# Shaping a nanobody against an anti-sigma factor antagonist

The target was an anti-sigma factor antagonist from Streptomycetaceae, possibly a single domain of the full protein. Its binding site lay mostly on helices and the loops beside them.

Target sequence: MSTLGINVSEAPPRTTIALTGELDLETCPQVTTVTDELRLRGTTLRVDLSGVTFIGSTSLNMLLSLRLRAEAEGGTLELTGLQHQAERVLALTGTRDLFRILPSVPPVAPGVVGACC

Starting nanobody (VHH) sequence: DVQLVESGGGLVNPGGSLRLSCAASGRTSSISLSGWFRQAPGKEREFVVAIFSTGITLDAVSLEGRFTISRDNAKNTVYLQINSLRPEDTAVYYCASADRHSGLPLSWEDLFDYWGQGTLVTVSS

Co-folded model of the target and the binder:
């Protein structure tokens, strides 16, 4: 059973949607339902994929559609937290350049626990 | 420069199937994305499906899987299989393609650089 957690945080001019779980045919509509309620003009919509271990063609369709909607409404979309599988899918499909992707934050000095996840 | 020629359109009965072809010629080795749009009478042109040179597909959510794109690289030809045809599928179907994309598109149509002239599909009512 595919499951997806969605957490929305608003800190104008940015809205962050943190996704946890699987993005597939069953779960992508849940994201769309949430984003349909957002007004994107003048905002940056950040989609945090750090909790997403798998993406495929359905999630690419959803993400690109959301980016194009953001542009049409006068906002922007950016992605962050891509895991290795997601990076490979974007590279293999040649779609990485279609998104604004934030760089990863490298590990800091020893003794700091990077509990990112 | 890439030239695209659609074929396979025509009159079909409801419930039938049709396969459209899009033959590409010219500088086809640079094509990274191929796709299909359609424009019904009185409507805006809409995205149907697309396929990357890697084989990954994009498709419009509203079409419920009745439209399948495939590619024959040896023939530089892209196909659109339309199943369970309905009268609302009546439209001019356009083939489109793109070279490697390096910009941020503003619309589905912005993804595509080259366009065919269209082929008419009429589904009888």
């Amino acid at each position: 059973m595919s499951t997806l957690g969605i957490n929305v945080s608003e800190a104008p001019p940015r809205t962050t949607i943190a996704l946890t779980g699987e993005l597939d045919l069953e779960t992508c509509p849940q994201v769309t339902t949430v984003t349909d309620e957002l007004r994107l003009r003048g905002t940056t919509l950040r989609v945090d994929l750090s909790g997403v271990t798998f993406i495929g063609s359905t999630s690419l369709n959803m993400l690109l559609s959301l980016r194009l909607r953001a542009e049409a409404e006068g906002g922007t979309l950016e992605l962050t937290g891509l895991q290795h599988q997601a990076e490979r899918v974007l590279a293999l499909t040649g779609t990485r350049d279609l998104f604004r992707i934030l760089p990863s934050v490298p590990p800091v000095a020893p003794g700091v626990v990077g509990a990112c996840c | 420069d890439v030239q695209l020629v659609e074929s396979g359109g025509g009159l079909v009965n409801p419930g039938g199937s049709l396969r459209l072809s899009c033959a590409a010629s010219g500088r086809t080795s640079s094509i990274s994305l191929s796709g299909w749009f359609r424009q019904a009478p009185g409507k805006e042109r809409e995205f149907v499906v697309a396929i990357f040179s890697t084989g990954i597909t994009l498709d419009a959510v509203s079409l419920e899987g009745r439209f399948t794109i495939s590619r024959d690289n040896a023939k530089n030809t892209v196909y659109l299989q339309i199943n369970s045809l309905r009268p609302e599928d009546t439209a001019v179907y356009y083939c489109a393609s793109a070279d490697r994309h390096s910009g941020l598109p503003l619309s589905w149509e912005d993804l595509f650089d080259y366009w065919g002239q269209g082929t008419l599909v009429t589904v009888s009512s």

All structures and binding effects described here came from computation, not from experiment. Residues are numbered sequentially along each chain, not by an antibody scheme.

At the start, the binder's CDR2 lay against target L60, N61, L92, T93 and T95. Its CDR3 covered the target helix from L64 to E71 and the stretch from L98 to R100. Each trial made one or more swaps in the best design so far, the incumbent.

## CDR3 and the target helix

Trial 1 made P105Y. Binder P105 rested on target L68 and L98, and its backbone hydrogen-bonded to target R67. The predicted effect on binding was negative, so the starting design stayed. The variant could not be placed reliably on the target. Proline's compact ring may have shaped the loop in a way tyrosine could not.

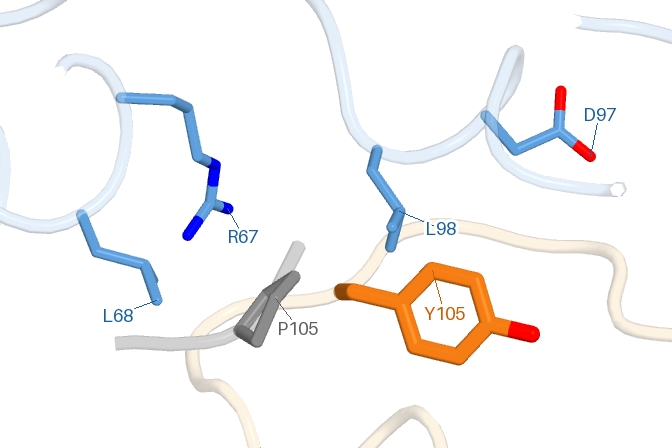
P105Y beside target R67, L68, D97 and L98, with the old side chain gray, the new one orange and the target's residues blue. These views use one predicted model apiece and draw its polar contacts as dashes; some don't hold up in repeat predictions, and the text doesn't count them.

Trial 2 made I56V+L106I+W108Y. Binder I56 touched target T93, L106 touched target E71, and W108 lay on target L64 and L68. Weaker binding was computed for the set, and it was dropped. No dependable pose emerged, so the loss could not be traced to any one swap.

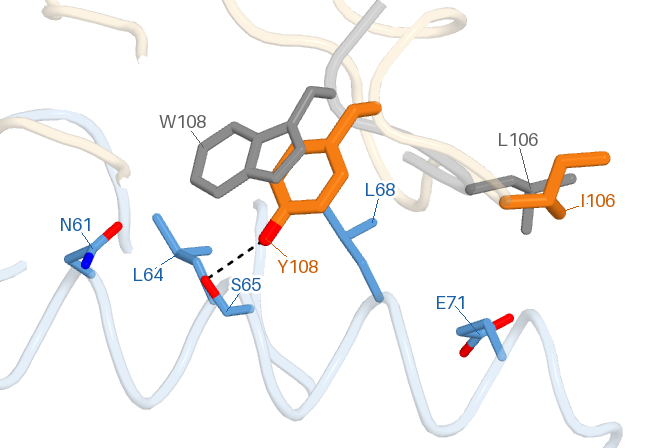
W108Y and L106I near target N61, L64, S65, L68 and E71.

## The loops facing target T93, T95 and L98

Trial 3 made S32N+I56F. Binder S32, in CDR1, had no stable contact, while I56 met target T93. What the pair did, basically, was boost predicted binding greatly, and this design became the incumbent.

N32 also lacked a steady partner, but F56 spanned target S57, L60, T93 and T95. Binder F52 gained target L98, and T54 exchanged its packing against target L92 for T93, hydrogen-bonding to that residue's backbone. Binder D59 kept only its backbone bond to target N61, and L104 left target R67. The larger ring probably covered surface that isoleucine could not reach, although neither swap was tested alone.

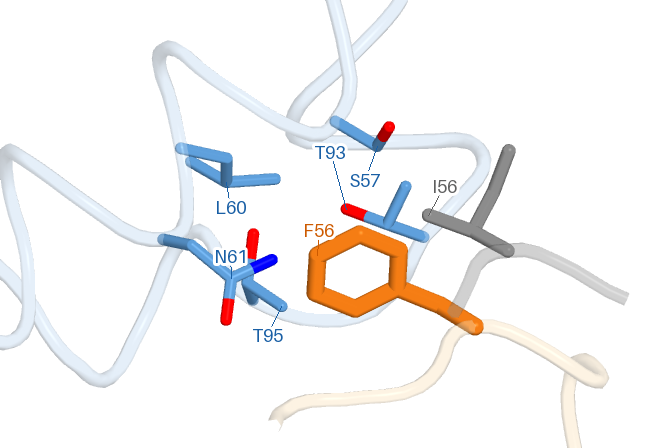
I56F among target S57, L60, N61, T93 and T95.

Trial 4 made L58I+G103D+L111A. Binder L58 sat against target N61 and L64, G103 grazed target D97, and L111 grazed target L98. The modelled effect was strongly negative, and the incumbent held. Without a trustworthy pose, the cause stayed open. An aspartate near target D97 might have been repelled, or the leucine replacements might have loosened the packing.

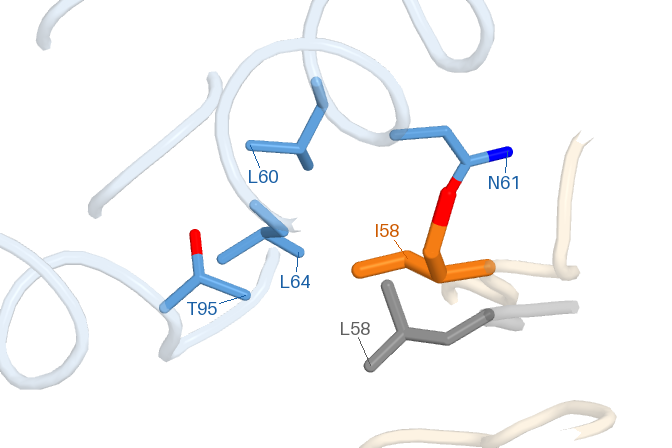
L58I beside target L60, N61, L64 and T95.

Trial 5 made F52S+P105Q. Binder F52 contacted target T95 and L98, while P105 lay against target R67, L68 and L98 and kept its backbone bond to R67. Far weaker binding was computed, and both swaps were discarded. The variant's placement was uncertain, but replacing nonpolar rings with polar side chains plausibly suited the target's leucines poorly.

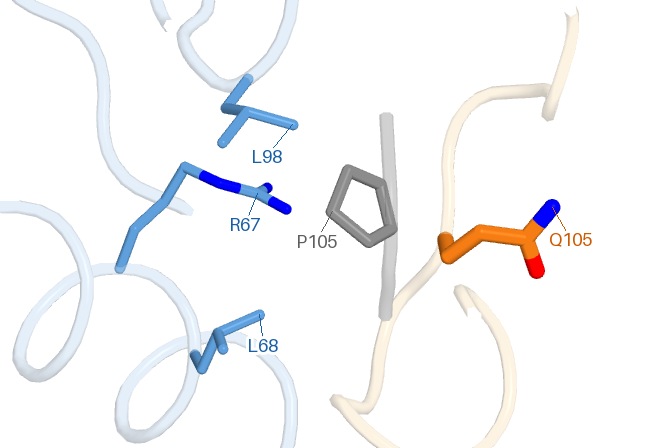
P105Q, with the variant laid onto the earlier design's pose, near target R67, L68 and L98.

Trial 6 made F56L+L104F. Binder F56 covered target S57, L60, T93 and T95, and L104 lay along target L98, F99 and R100. What these swaps did was sharply reduce predicted binding, leaving the incumbent in place. No reliable complex was obtained. Lost reach at position 56, added bulk at 104, or both could have been responsible.

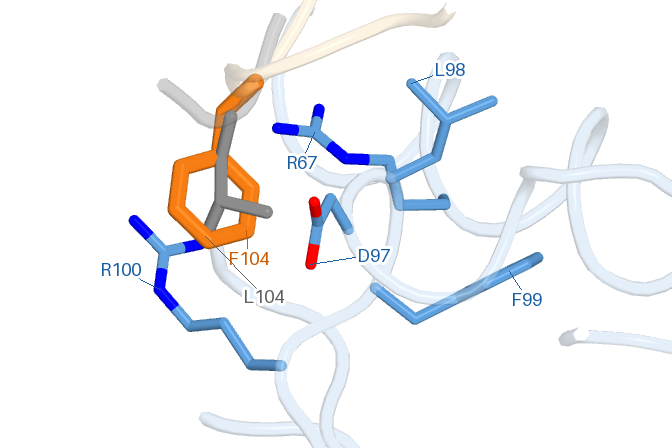
L104F near target R67, D97, L98, F99 and R100.

Trial 7 made F52L alone, replacing the binder ring that touched target T95 and L98. The effect on predicted binding was positive, and L52 was carried forward. The leucine only brushed target T93, G94 and T95, so the contacts did not explain the gain.

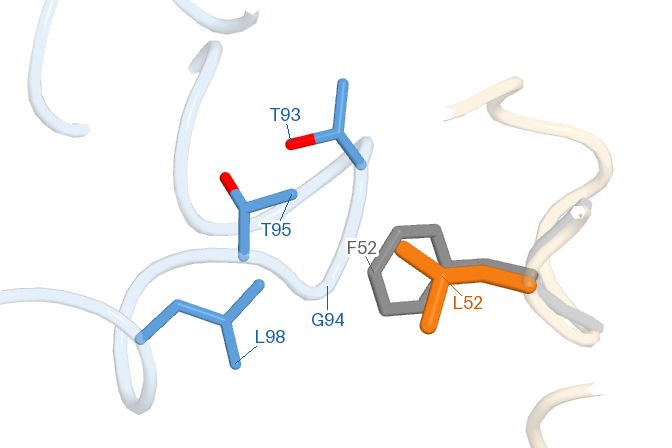
F52L beside target T93, G94, T95 and L98.

Trial 8 made L104F by itself, where the binder's leucine met target L98, F99 and R100. The computed result was much weaker binding, and leucine stayed. F104 kept target F99 and R100 but traded L98 for R67, and binder P105 also lost L98. The ring seemed to draw the loop away from that hydrophobic residue, suggesting that this swap could have contributed to the loss in trial 6.

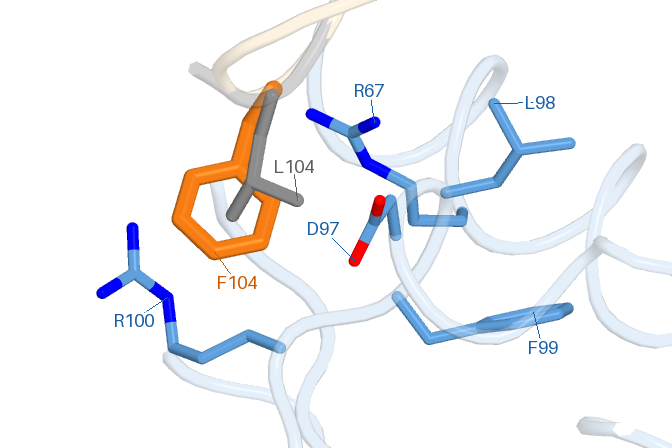
The single swap L104F with target R67, D97, L98, F99 and R100.

## Along the target helix from N61 to E71

Trial 9 made T54S+L58F+D59N. Binder T54 touched target T93 and hydrogen-bonded to its backbone, L58 touched target L64, and the D59 backbone bonded to target N61. In essence, the set cut predicted binding heavily, and it was not kept.

S54 and N59 preserved the old interactions, while F58 held target L64 and added T95 and L98. These contacts offered no clear reason for the loss, and showed that touching more of the target did not guarantee a better prediction.

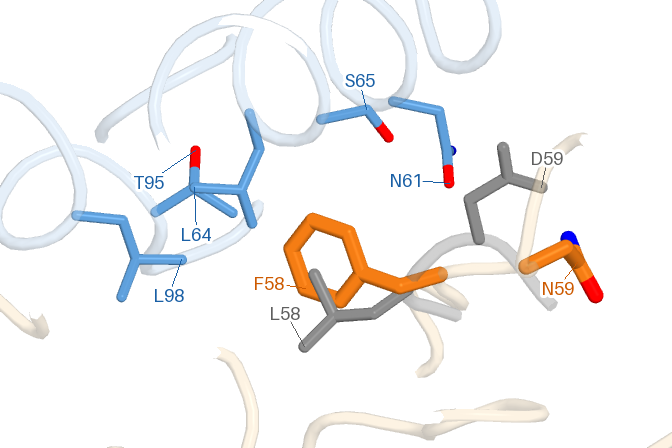
L58F and D59N near target N61, L64, S65, T95 and L98.

Trial 10 made T57A+P105W+W108V. The backbone of binder T57 bonded to target N61. Binder P105 bonded to target R67 and leaned on it and L98, while W108 covered target L64, S65 and L68. The expected effect on binding was strongly negative, and the incumbent remained. The pose was unresolved, but enlarging position 105 while shrinking 108 may have spoiled the loop's fit to the helix.

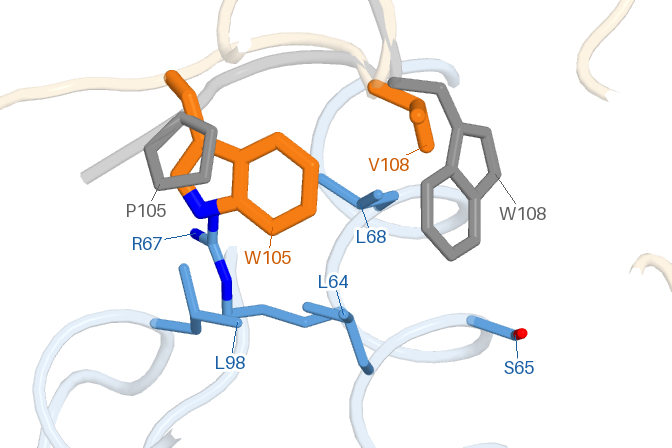
P105W and W108V, with the variant laid onto the earlier design's pose, near target L64, S65, R67, L68 and L98.

Trial 11 made L106E+W108F. Binder L106 skimmed target R67, L68 and E71, and W108 rested on target L64, S65 and L68. Binding was computed to be weaker, so the pair was set aside.

E106 lightly touched target R67 and E71. F108 met target L64, R67 and L68, and its backbone bonded to E71. Binder framework residue F47 gained target L64 and L68, and L58 gained target L98, but T57 lost its bond to target N61 and P105 lost target L98. Those losses may have outweighed the gains.

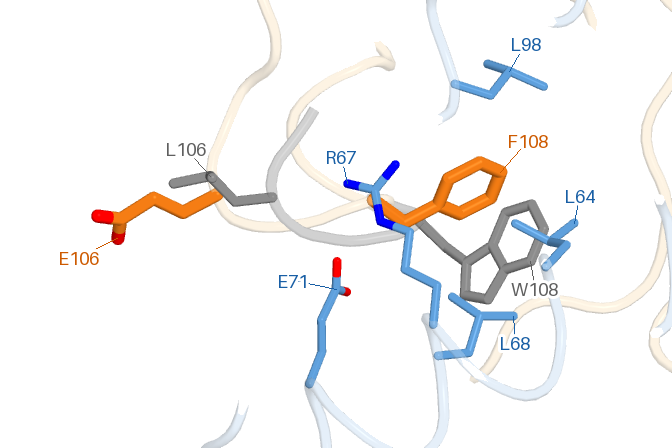
W108F and L106E, with the old binder laid onto the new pose, near target L64, R67, L68, E71 and L98.

Trial 12 made P105L alone, removing the proline that touched target R67 and L98 and bonded to R67. What the swap did was greatly reduce modelled binding, and proline was retained.

L105 lay against target R67 and L68, with its backbone now bonded to E71, while binder G103 took up a backbone bond to target R67. Binder L104 lost target F99 and R100, and T57 lost its bond to target N61. Such widespread changes suggested that proline's restricted backbone organized the loop, consistent with the losses in every variant carrying tyrosine, glutamine or tryptophan there.

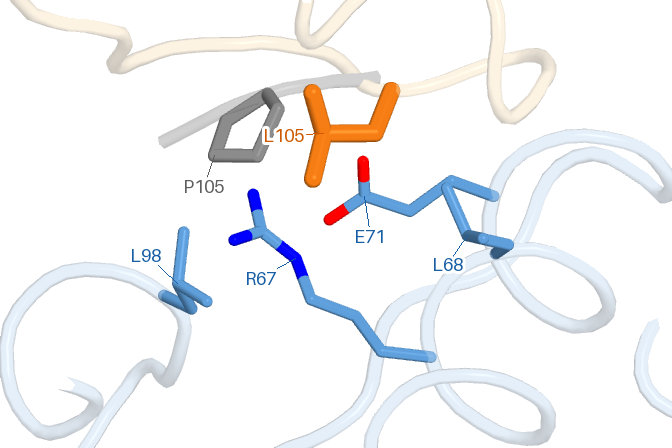
P105L beside target R67, L68, E71 and L98.

Trial 13 made T57V+L106E+W108Y. Binder T57 bonded through its backbone to target N61, L106 lay at the fringe of target R67, L68 and E71, and W108 covered target L64, S65 and L68. The predicted effect was positive, and all three swaps entered the incumbent.

V57 kept the backbone bond, which needed no side-chain hydroxyl, and Y108 kept target L64 and L68. E106 sat close to the like charge of target E71, normally an unfavorable arrangement. The contacts did not account for the improvement, and both L106E and W108Y had appeared in losing combinations.

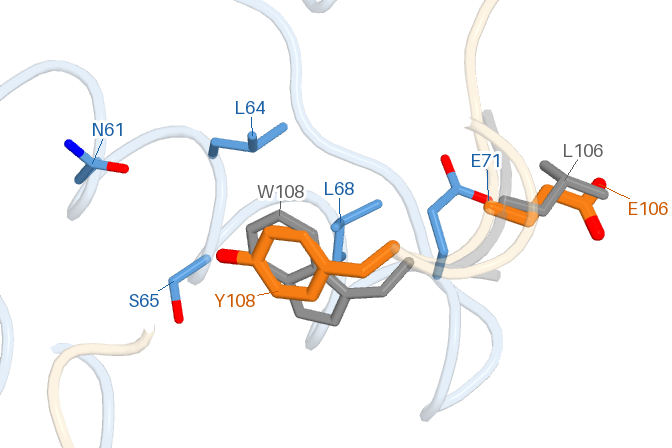
W108Y and L106E near target N61, L64, S65, L68 and E71.

## CDR2 and the surface around target T93

Trial 14 made L52F+V57T+H101L. Binder L52 brushed target T93, G94 and T95, the V57 backbone bonded to target N61, and H101 touched target L98. Much weaker binding was computed, and the incumbent stood. F52 regained target T95 and L98 and T57 kept the bond, but L101 left target L98 and only grazed G94. That loss, or the removal of valine at 57, might have mattered.

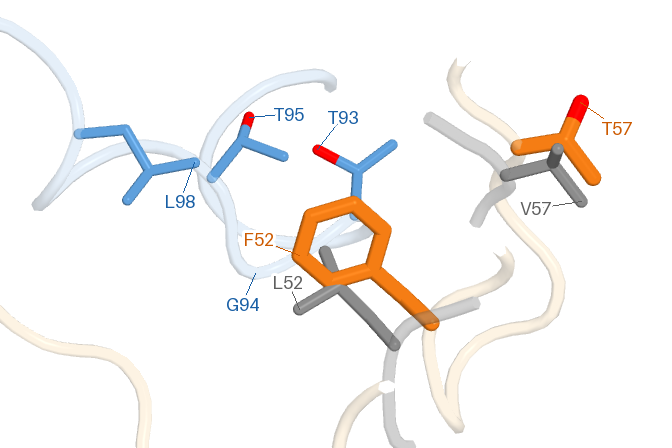
L52F and V57T, shown with target T93, G94, T95 and L98.

Trial 15 made F56M+D59S+Y108S. Binder F56 spanned target S57, L60, T93 and T95, the D59 backbone bonded to target N61, and Y108 lay on target L64 and L68. Put simply, the set lowered predicted binding steeply and was rejected. No credible pose was found. Removing an aromatic ring from both CDR2 and CDR3 probably cost too much packing surface.

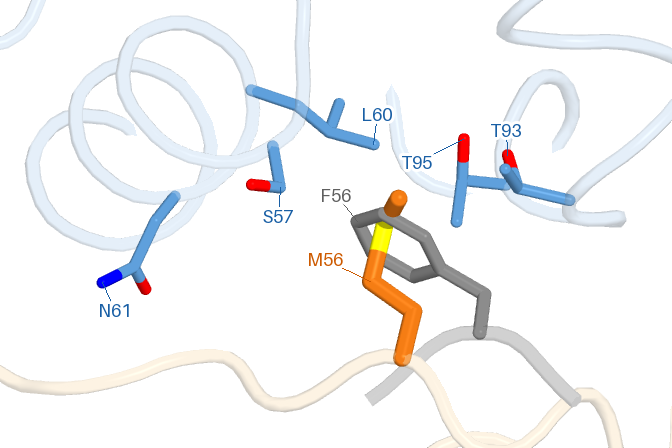
F56M among target S57, L60, N61, T93 and T95.

Trial 16 made L52F+T54V+H101L. Binder L52 lightly met target T93, G94 and T95, T54 touched target T93 and bonded to its backbone, and H101 rested on target L98. The computed effect on binding was positive, and the variant became the incumbent.

The pose shifted. F52 now met target L60, T93 and T95, V54 met target L92 and T93, and L101 held target L98. Valine could not supply threonine's hydrogen bond, but binder N32 now bonded to the target T93 backbone. Binder F56 gained target G56 and V89 while losing T95, V57 lost its bond to target N61, and L104 left target L98.

Trial 14 had shared L52F+H101L but carried threonine at both 54 and 57. Valine at one or both positions therefore seemed to make the difference, perhaps by letting CDR2 settle differently.

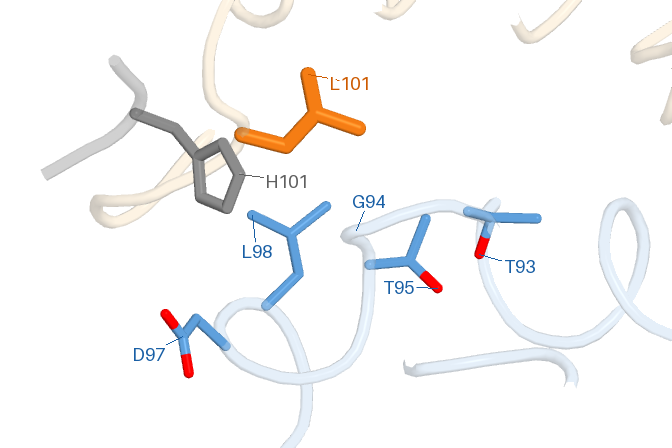
H101L near target T93, G94, T95, D97 and L98.

## The whole interface

The design from trial 16 was the best overall, with a confidently modelled interface and far better predicted binding than the start. It carried S32N+T54V+I56F+T57V+H101L+L106E+W108Y, with position 52 back at its original phenylalanine.

Final sequence: DVQLVESGGGLVNPGGSLRLSCAASGRTSSINLSGWFRQAPGKEREFVVAIFSVGFVLDAVSLEGRFTISRDNAKNTVYLQINSLRPEDTAVYYCASADRLSGLPESYEDLFDYWGQGTLVTVSS

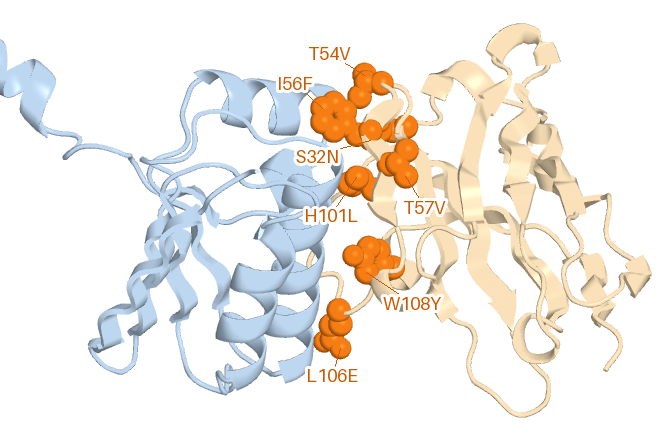
The whole final complex, with the target pale blue, the binder pale orange and the side chains that differ from the start as orange spheres.

The predictions favored a largely hydrophobic CDR2 against the target surface around L60, V89, L92 and T93. That meant phenylalanine at binder position 56, leucine at 58, valines at 54 and 57 in the best combination, and leucine or phenylalanine at 52 depending on its neighbors. Hydrogen bonds bordered this patch, from binder N32 to the target T93 backbone and from the backbones of binder V57 and D59 to target S57 and N61, respectively.

In CDR3, the predictions favored proline at 105, bonded to target R67 and resting on L68 and L98, and leucine at 104, which ended against target E71. An aromatic residue at 108 was present in every incumbent, and the final tyrosine touched target S65 and L68 and hydrogen-bonded to N61. Binder L101 covered target L98, and binder R100 formed a salt bridge with target D97. Binder E106 was tolerated against target E71 and A72, but was never shown to help by itself.

The clearest changes to avoid, each predicted to be very costly alone, were phenylalanine at binder position 104 and leucine in place of P105. On the weaker evidence of combined swaps, the predictions also disfavored other replacements for that proline, smaller side chains at 56, isoleucine or phenylalanine at 58, and small residues at 52 or 108.